The target is a bacterial JAB1/MPN/MOV34 metalloenzyme domain-containing protein: MFQLTRDVYAQMVGAALDAYPLEFCGLAAGPTAVGGGPGSVGRVFYPCRNDAESARVYTINAHDYMRAEADADDHDWEINCVVHSHTHSEPYPSPTDVSAAISPDWHYVIVSLKREAPEVRSYRIVDGEIVAEPLAIV

The starting binder is an antibody Fv: VH: QVQLVQSGAEVKKPGASVKVSCKASGYTFTLYAINWVRQAPGQGLEWMGDIYPDDGETQYDKKFQGRVTMTRDTSISTAYMELSRLRSDDTAVYYCARSKIIFGHPGPLDVWGQGTTVTVSS VL: DIQMTQSPSFLSASVGDRVTITCRASQGSKVGLAWYQQKPEKAPKRLIYAAKTLDSGVPSRFSGSGSGTEFTLTISSLQPEDFATYYCQQAFFVPSTFGQGTKLEIK

A model of the two together, with the target as the first chain:
Amino acid sequence: MFQLTRDVYAQMVGAALDAYPLEFCGLAAGPTAVGGGPGSVGRVFYPCRNDAESARVYTINAHDYMRAEADADDHDWEINCVVHSHTHSEPYPSPTDVSAAISPDWHYVIVSLKREAPEVRSYRIVDGEIVAEPLAIV
Amino acid sequence: QVQLVQSGAEVKKPGASVKVSCKASGYTFTLYAINWVRQAPGQGLEWMGDIYPDDGETQYDKKFQGRVTMTRDTSISTAYMELSRLRSDDTAVYYCARSKIIFGHPGPLDVWGQGTTVTVSS
Amino acid sequence: DIQMTQSPSFLSASVGDRVTITCRASQGSKVGLAWYQQKPEKAPKRLIYAAKTLDSGVPSRFSGSGSGTEFTLTISSLQPEDFATYYCQQAFFVPSTFGQGTKLEIK
Repeated sequence: MFQLTRDVYAQMVGAALDAYPLEFCGLAAGPTAVGGGPGSVGRVFYPCRNDAESARVYTINAHDYMRAEADADDHDWEINCVVHSHTHSEPYPSPTDVSAAISPDWHYVIVSLKREAPEVRSYRIVDGEIVAEPLAIV
Repeated sequence: QVQLVQSGAEVKKPGASVKVSCKASGYTFTLYAINWVRQAPGQGLEWMGDIYPDDGETQYDKKFQGRVTMTRDTSISTAYMELSRLRSDDTAVYYCARSKIIFGHPGPLDVWGQGTTVTVSS
Repeated sequence: DIQMTQSPSFLSASVGDRVTITCRASQGSKVGLAWYQQKPEKAPKRLIYAAKTLDSGVPSRFSGSGSGTEFTLTISSLQPEDFATYYCQQAFFVPSTFGQGTKLEIK
């Protein structure tokens, strides 16, 4: 299960809609898990510039990533989520998303704008395998 | 099984060029970057550059800019590194290595080729 | 360019010891931070990526930690097969850079 605070969830959906018809990307962070490592709660949202020059991969601006990582560290938190939008496809990881997965502990949130109402799904990617997980608003 | 297999050892004279090949198998070649790293005898690891096989885009360390050319042939899942105007201090083991493309950026090197020894001597 | 400085350059230790190797970056990112083990005449082997994530098949005595500009590799109980040279790497920024290496030898 991945949990988002209401403000983080609203910001993710809002950022996706604001960028449409372009794909948006961003990050989230929260308290570390018991025993260390990325946790299962997104408490702060970091909108990121998408520097994509390739049609196949969104590209998180490097300075925006570093700013997010530094801010999470200042809270004694960790980045635990990457979020991006699909403007015309299902809320499901592409082969490119799977190949680019950073850590099995991260949460991969996809906001699909294929339909009139945004669809938001959360996944883990473990050794190349997509694992769907519940997404809860808290 | 993910594997990178490199071409055999080369002996060159100063001023010549060398082209090392790196054949990938066991994964989708266009989804990962191929990096080139060299190691002079008794020395540490030195990143030379990478290539994104999907579009062929390259990034080079400025030390090698103008002397290195990285290419690929996606039909045979093979990457190449060519180093020109060789000097004796280019004597090294040359490795290819795979990395993920992390949000459009380079990543750590998860699979390495066996290395190709290039000796430059007069 | 990002400068990567490893310490110590040379470490002598006994089987069973706890060993810590430090890597300092002029600018660092956890996402691109990795540790490698290299034995003589062999290609390097990745041990840890994303600063603390253990590669598949790597023994649990290896661990990574750190953030910002300082990162560590720890071997909790040194084994005979762990005597090798260790490198850190920052990979997120171009050019990618390696630390100078730490040679770990038996005491």

The site centers on a hydrophobic patch formed by target I60, Y65, V82, I102 and W106, with acidic E69, D73, E78 and D105 nearby. Binder residues are labeled heavy or light, and numbering runs sequentially along each chain. Nothing here has been measured: every structure and outcome is a prediction.

The first variant pairs light V31R with light G32S in CDR-L1. The valine rests against target Y65 and I102, while the glycine has no stable partner. Predicted binding is far weaker. The arginine reaches target W106 and hydrogen bonds to the I79 backbone, but heavy-chain contacts around target S99 and A100 fall away. Burying a charge among hydrophobic side chains may cost more than the new bond returns.

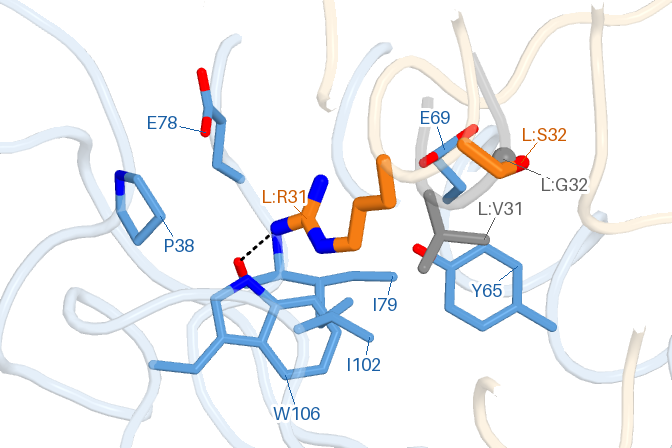
Light V31R and G32S near target Y65, I79, I102 and W106, with old side chains in gray, new ones in orange and target residues in blue. Only one of the repeated predictions is pictured each time, with dashes for its possible hydrogen bonds; only those that persist from model to model count as bonds in the text.

Next come light K52R and P95S. The CDR-L2 lysine forms a salt bridge with target E78, and the CDR-L3 proline makes no lasting contact. This variant ranks better and becomes the working design. Arginine keeps the same bridge, serine adds no contact and some heavy-chain interactions disappear, so the contacts do not explain the gain.

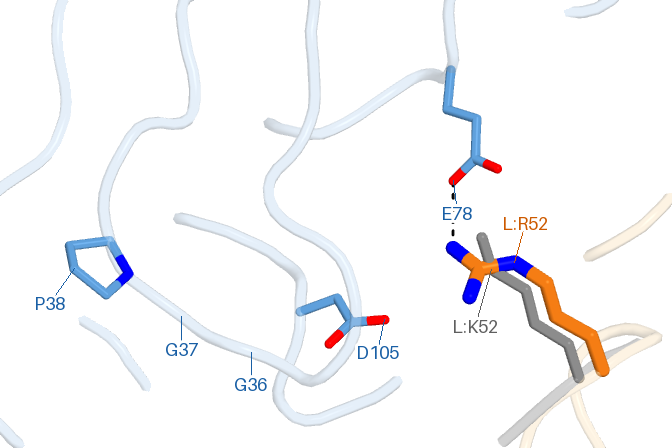
Light K52R beside target G37, E78 and D105.

Heavy D54W and E57Y are then combined with light Q27L and S29H. Heavy D54 grazes target A55, and heavy E57 pairs with target R56 while sitting near the like-charged E53. Light Q27 is free in the working design, and light S29 brushes target Y65, M66 and E69. The modelled interaction gets weaker. The tryptophan lies against target R56, the tyrosine hydrogen bonds to E53, and both new light residues meet M66. These additions may not repay the lost salt bridge.

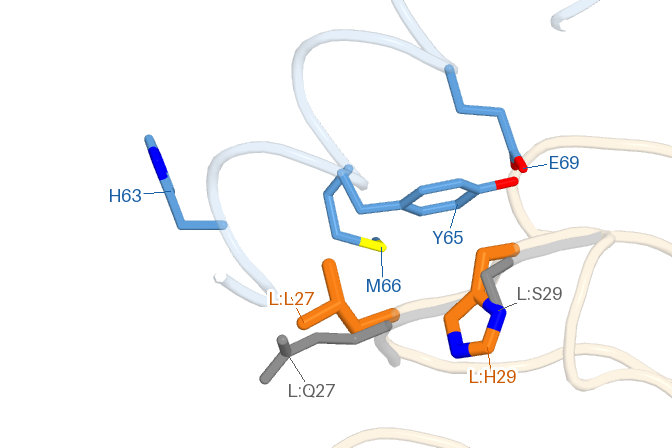
Light S29H and Q27L near target H63, Y65, M66 and E69.

Heavy Y32F and light V31I alter a CDR-H1 tyrosine that leans on target S99 and the valine on target Y65 and I102. The ranking hardly moves, and neither substitution is kept. Both new residues retain their partners, suggesting that the tyrosine hydroxyl matters little and that an isoleucine fits.

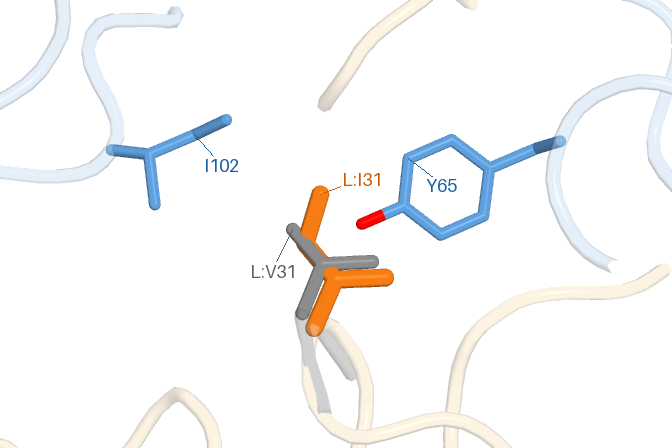
Light V31I against target Y65 and I102.

Light V31H changes the same valine, this time with light F92I, where the CDR-L3 phenylalanine touches target Y65. The pair is predicted to impair binding. Histidine hydrogen bonds to target Y65 and reaches W106, but the isoleucine loses hold of the target. Either the missing phenyl ring or a polar group in the hydrophobic patch could be responsible.

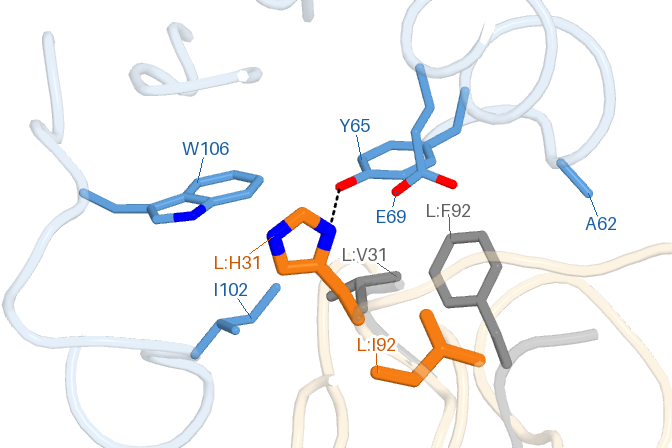
Light V31H and F92I around target A62, Y65, I102 and W106.

Another variant carries heavy D55F and K100M with light Q27S and R52V. Heavy D55 sits against target A55, heavy K100 bonds to the A101 backbone, light Q27 is unengaged and light R52 pairs with E78. It ranks worse. Methionine settles on target A100 and serine skims M66, while phenylalanine and valine find no partner. The bridge to target E78 is gone, as is the one from light K30 to target D73, so lost charge pairing is a plausible cause.

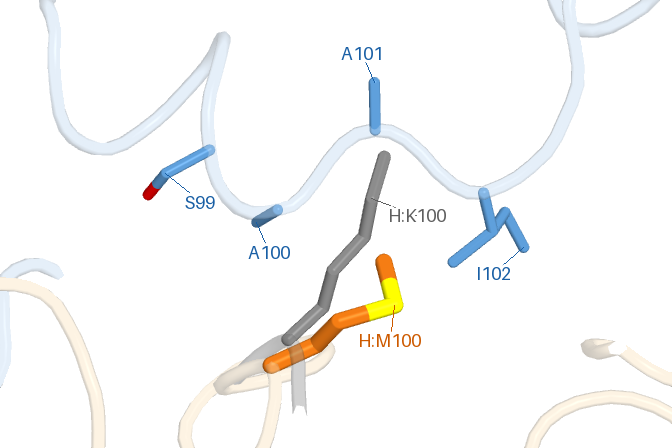
Heavy K100M beside target S99, A100, A101 and I102.

Heavy F103L arrives with light V31I and Y49Q. The CDR-H3 phenylalanine nestles among target I60, Y65, V82, I102 and W106, its backbone hydrogen bonded to that of I60. Light V31 touches target Y65 and I102, and the framework tyrosine grazes I102 and P104. Predicted binding is stronger, and all three substitutions enter the working design. Leucine preserves the phenylalanine's contacts, isoleucine now extends to target W106 and glutamine stays clear. The two aliphatic side chains may share the patch more comfortably, though their effects are not separated.

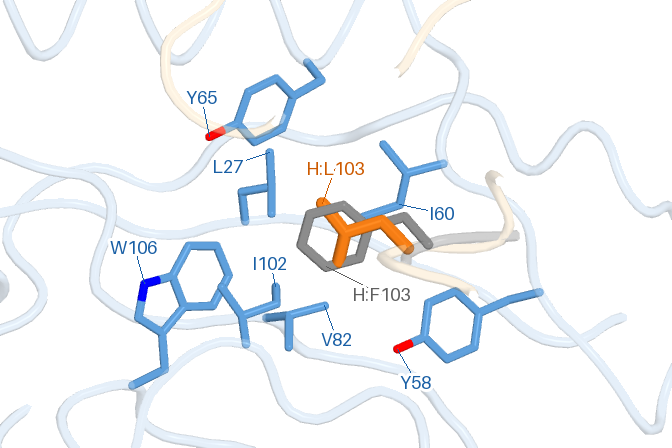
Heavy F103L among target I60, Y65, V82, I102 and W106.

Light Q49Y and L54R replace two residues with no steady hold on the target. Predicted binding is essentially unchanged, and the working design stands. The tyrosine just brushes target I102 and the arginine finds no partner. This hints that glutamine at light 49 contributes little to the previous gain.

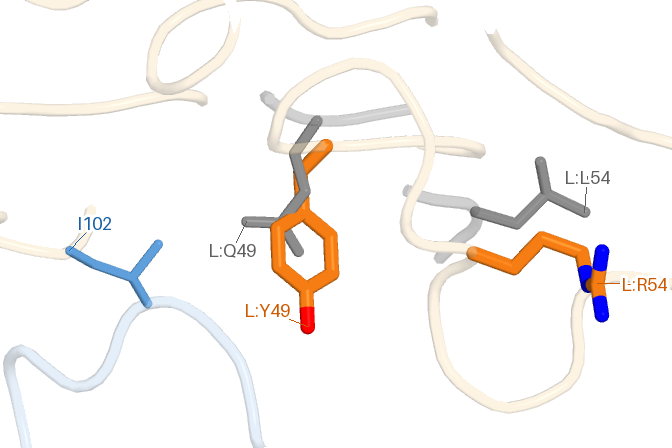
Light Q49Y and L54R with target I102.

The next variant combines heavy L103F with light I31P, G32S and Q49Y. The leucine and isoleucine both occupy the hydrophobic patch, whereas the glycine and glutamine make no stable contact. It ranks far worse. Phenylalanine matches the leucine's contacts, and serine and tyrosine add little, but proline keeps only target Y65, giving up I102 and W106. Proline may both uncover the patch and distort CDR-L1.

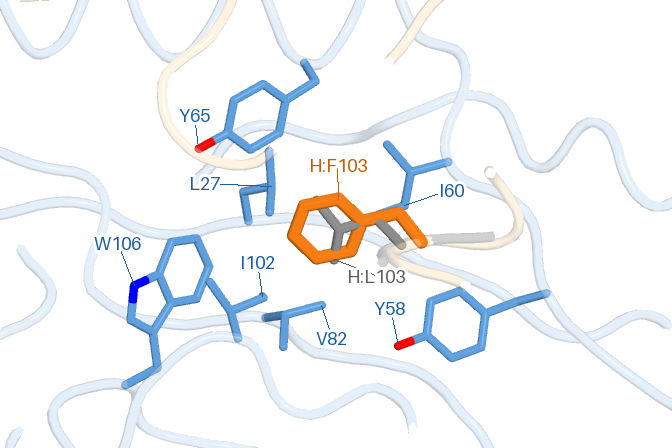
Heavy L103F surrounded by target I60, Y65, V82, I102 and W106.

Heavy L103H and light I31V change only the two patch residues, each of which touches target Y65, I102 and W106. The modelled interaction weakens. Histidine hydrogen bonds to target Y58 and the valine's backbone to E69, but neither residue holds I102 or W106. Since valine reaches target I102 in earlier designs, the polar histidine is the likelier cause.

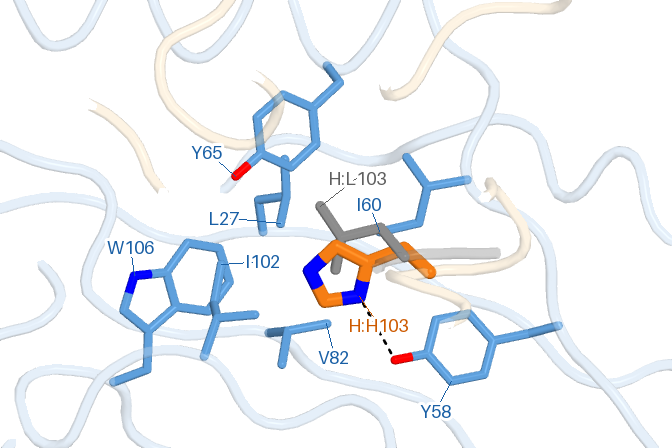
Heavy L103H near target Y58, I60, Y65 and V82.

Heavy P53T and L103F are tried with light I31R and Q49Y. Of the residues replaced, only the leucine and isoleucine engage the target, both at the patch. These substitutions are predicted to impair binding severely. Phenylalanine and arginine still cover the patch, threonine and tyrosine contribute little, and light F92 leaves target A62. As in the first variant, a charge at light 31 is the suspect: touching a surface does not mean suiting it.

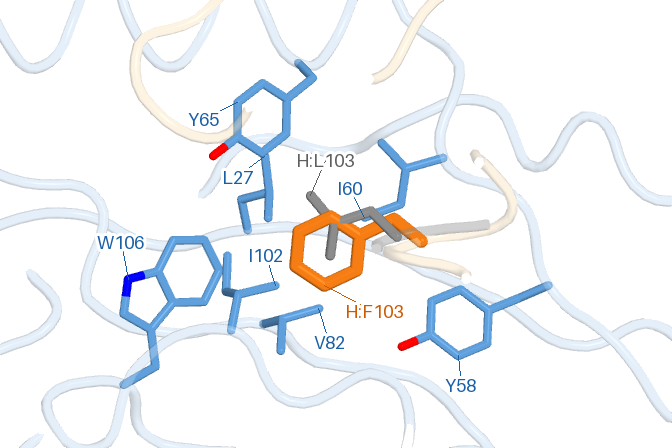
Heavy L103F with target Y58, I60, Y65, I102 and W106.

Heavy L31Y, I102L and G104N come with light R52I. Beforehand, heavy L31 rests on target S99, heavy I102 meets the target's own I102, heavy G104 skims Y58 and T59, and light R52 bridges to E78. Predicted binding is much weaker. The first two positions keep their partners and asparagine bonds to the target Y58 backbone, but light 52 loses its salt bridge. That loss may be compounded by strain from replacing a flexible glycine in CDR-H3.

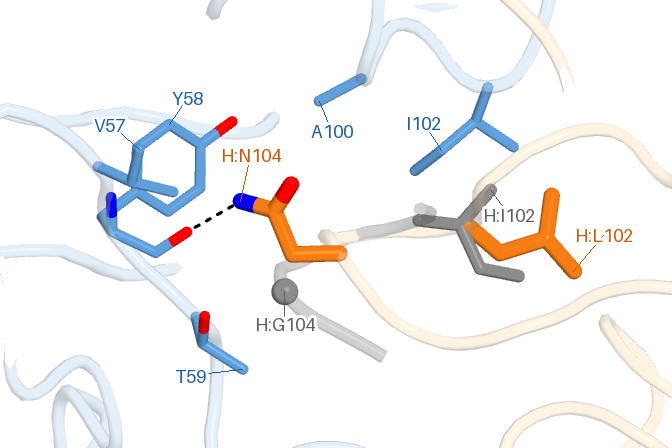
Heavy G104N and I102L alongside target Y58, T59, A100 and I102.

Heavy L31S and L103W are joined by light S29K and F92M. The leucines touch target S99 and the patch respectively, light S29 touches Y65, and light F92 touches A62 and Y65. The result ranks worse. Tryptophan gains target Y58 but loses I102, serine barely reaches S99, lysine shifts to M66 and methionine disengages. Light I31 also loses target W106, so the bulky indole may crowd its neighbors.

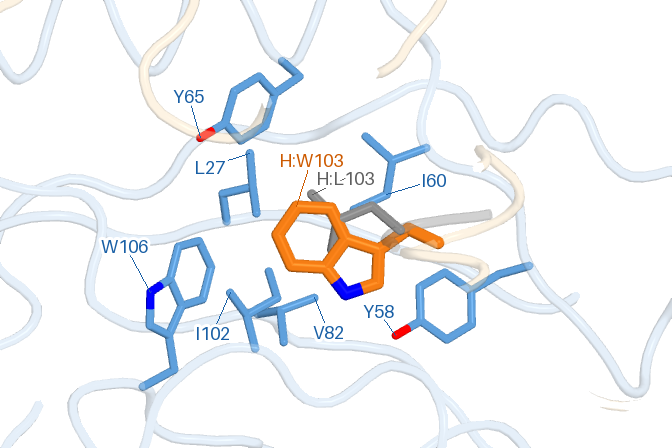
Heavy L103W amid target Y58, I60, Y65, I102 and W106.

Heavy D110E and light Q49Y, A51R and L54R all fall at positions without a stable target contact. The modelled interaction gets stronger, and the working design takes all four. Light R51 now bridges to target E78, while light R52 moves to D105 and G37. The tyrosine only grazes the target, and the other two new residues stay free. Light Q49Y and L54R change little as a pair, so wider pairing with the acidic surface is the likely reason, although heavy D110E cannot be excluded.

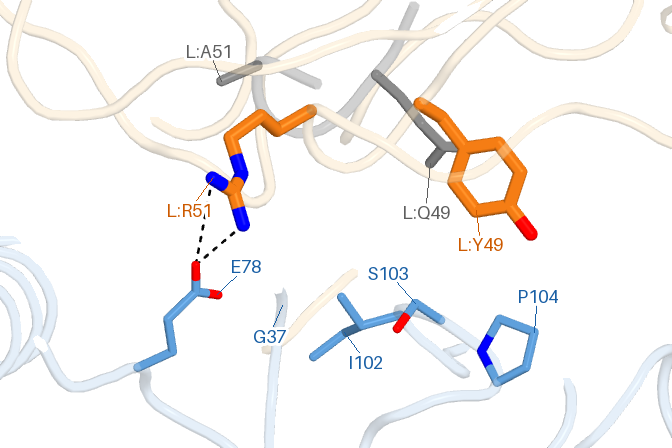
Light Q49Y and A51R near target G37, E78, I102 and P104.

Heavy Y32Q, I101M and L103Q are combined with light R52D. The tyrosine lies on target S99, the isoleucine brushes R56 and A100, the leucine sits in the patch, and the arginine engages G35, G37 and D105. This variant ranks far worse. Heavy Q103 bonds to target Y58 but loses I102, heavy Q32 and M101 make only glancing contact, and light D52 detaches. A polar group in the patch and a negative charge near the acidic surface probably both hurt.

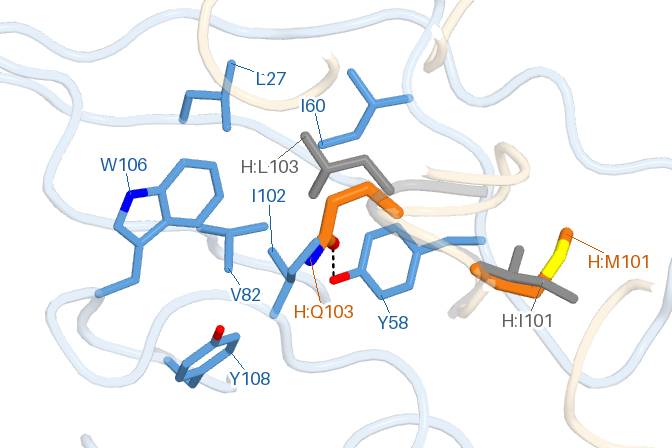
Heavy L103Q and I101M with target Y58, I60, V82 and I102.

The best design overall carries heavy F103L and D110E with light V31I, A51R, K52R, L54R and P95S, and light 49 is back to tyrosine. It ranks far better than the start, and its interface is predicted with confidence.

Its sequence is: VH: QVQLVQSGAEVKKPGASVKVSCKASGYTFTLYAINWVRQAPGQGLEWMGDIYPDDGETQYDKKFQGRVTMTRDTSISTAYMELSRLRSDDTAVYYCARSKIILGHPGPLEVWGQGTTVTVSS VL: DIQMTQSPSFLSASVGDRVTITCRASQGSKIGLAWYQQKPEKAPKRLIYARRTRDSGVPSRFSGSGSGTEFTLTISSLQPEDFATYYCQQAFFVSSTFGQGTKLEIK

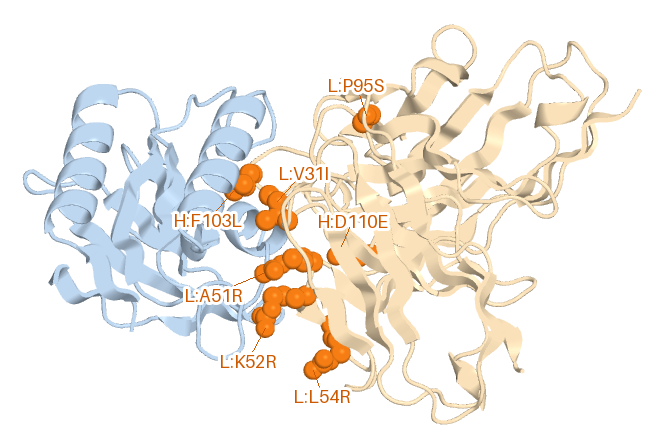
The final complex, with the target in pale blue, the binder in pale orange and side chains that differ from the start as orange spheres.

For this target, the predictions favor medium-sized hydrophobic side chains on the central patch: leucine at heavy 103, with its backbone bond to target I60, and isoleucine at light 31. Around them, the best design keeps heavy I102, G104 and H105, along with light F92 and F93 on target Y65 and M66. They also favor positive charge facing the acidic surface, with light K30 at target D73 and E78, light R51 at E78 and light R52 at D105.

Because the substitutions come in groups, the things to avoid are inferences: arginine, histidine or proline at light 31, polar or oversized residues at heavy 103, loss of the ring at light 92, and loss of the positive charge at light 52. Variants that add a hydrogen bond by putting a polar side chain in the hydrophobic patch consistently have weaker predicted binding.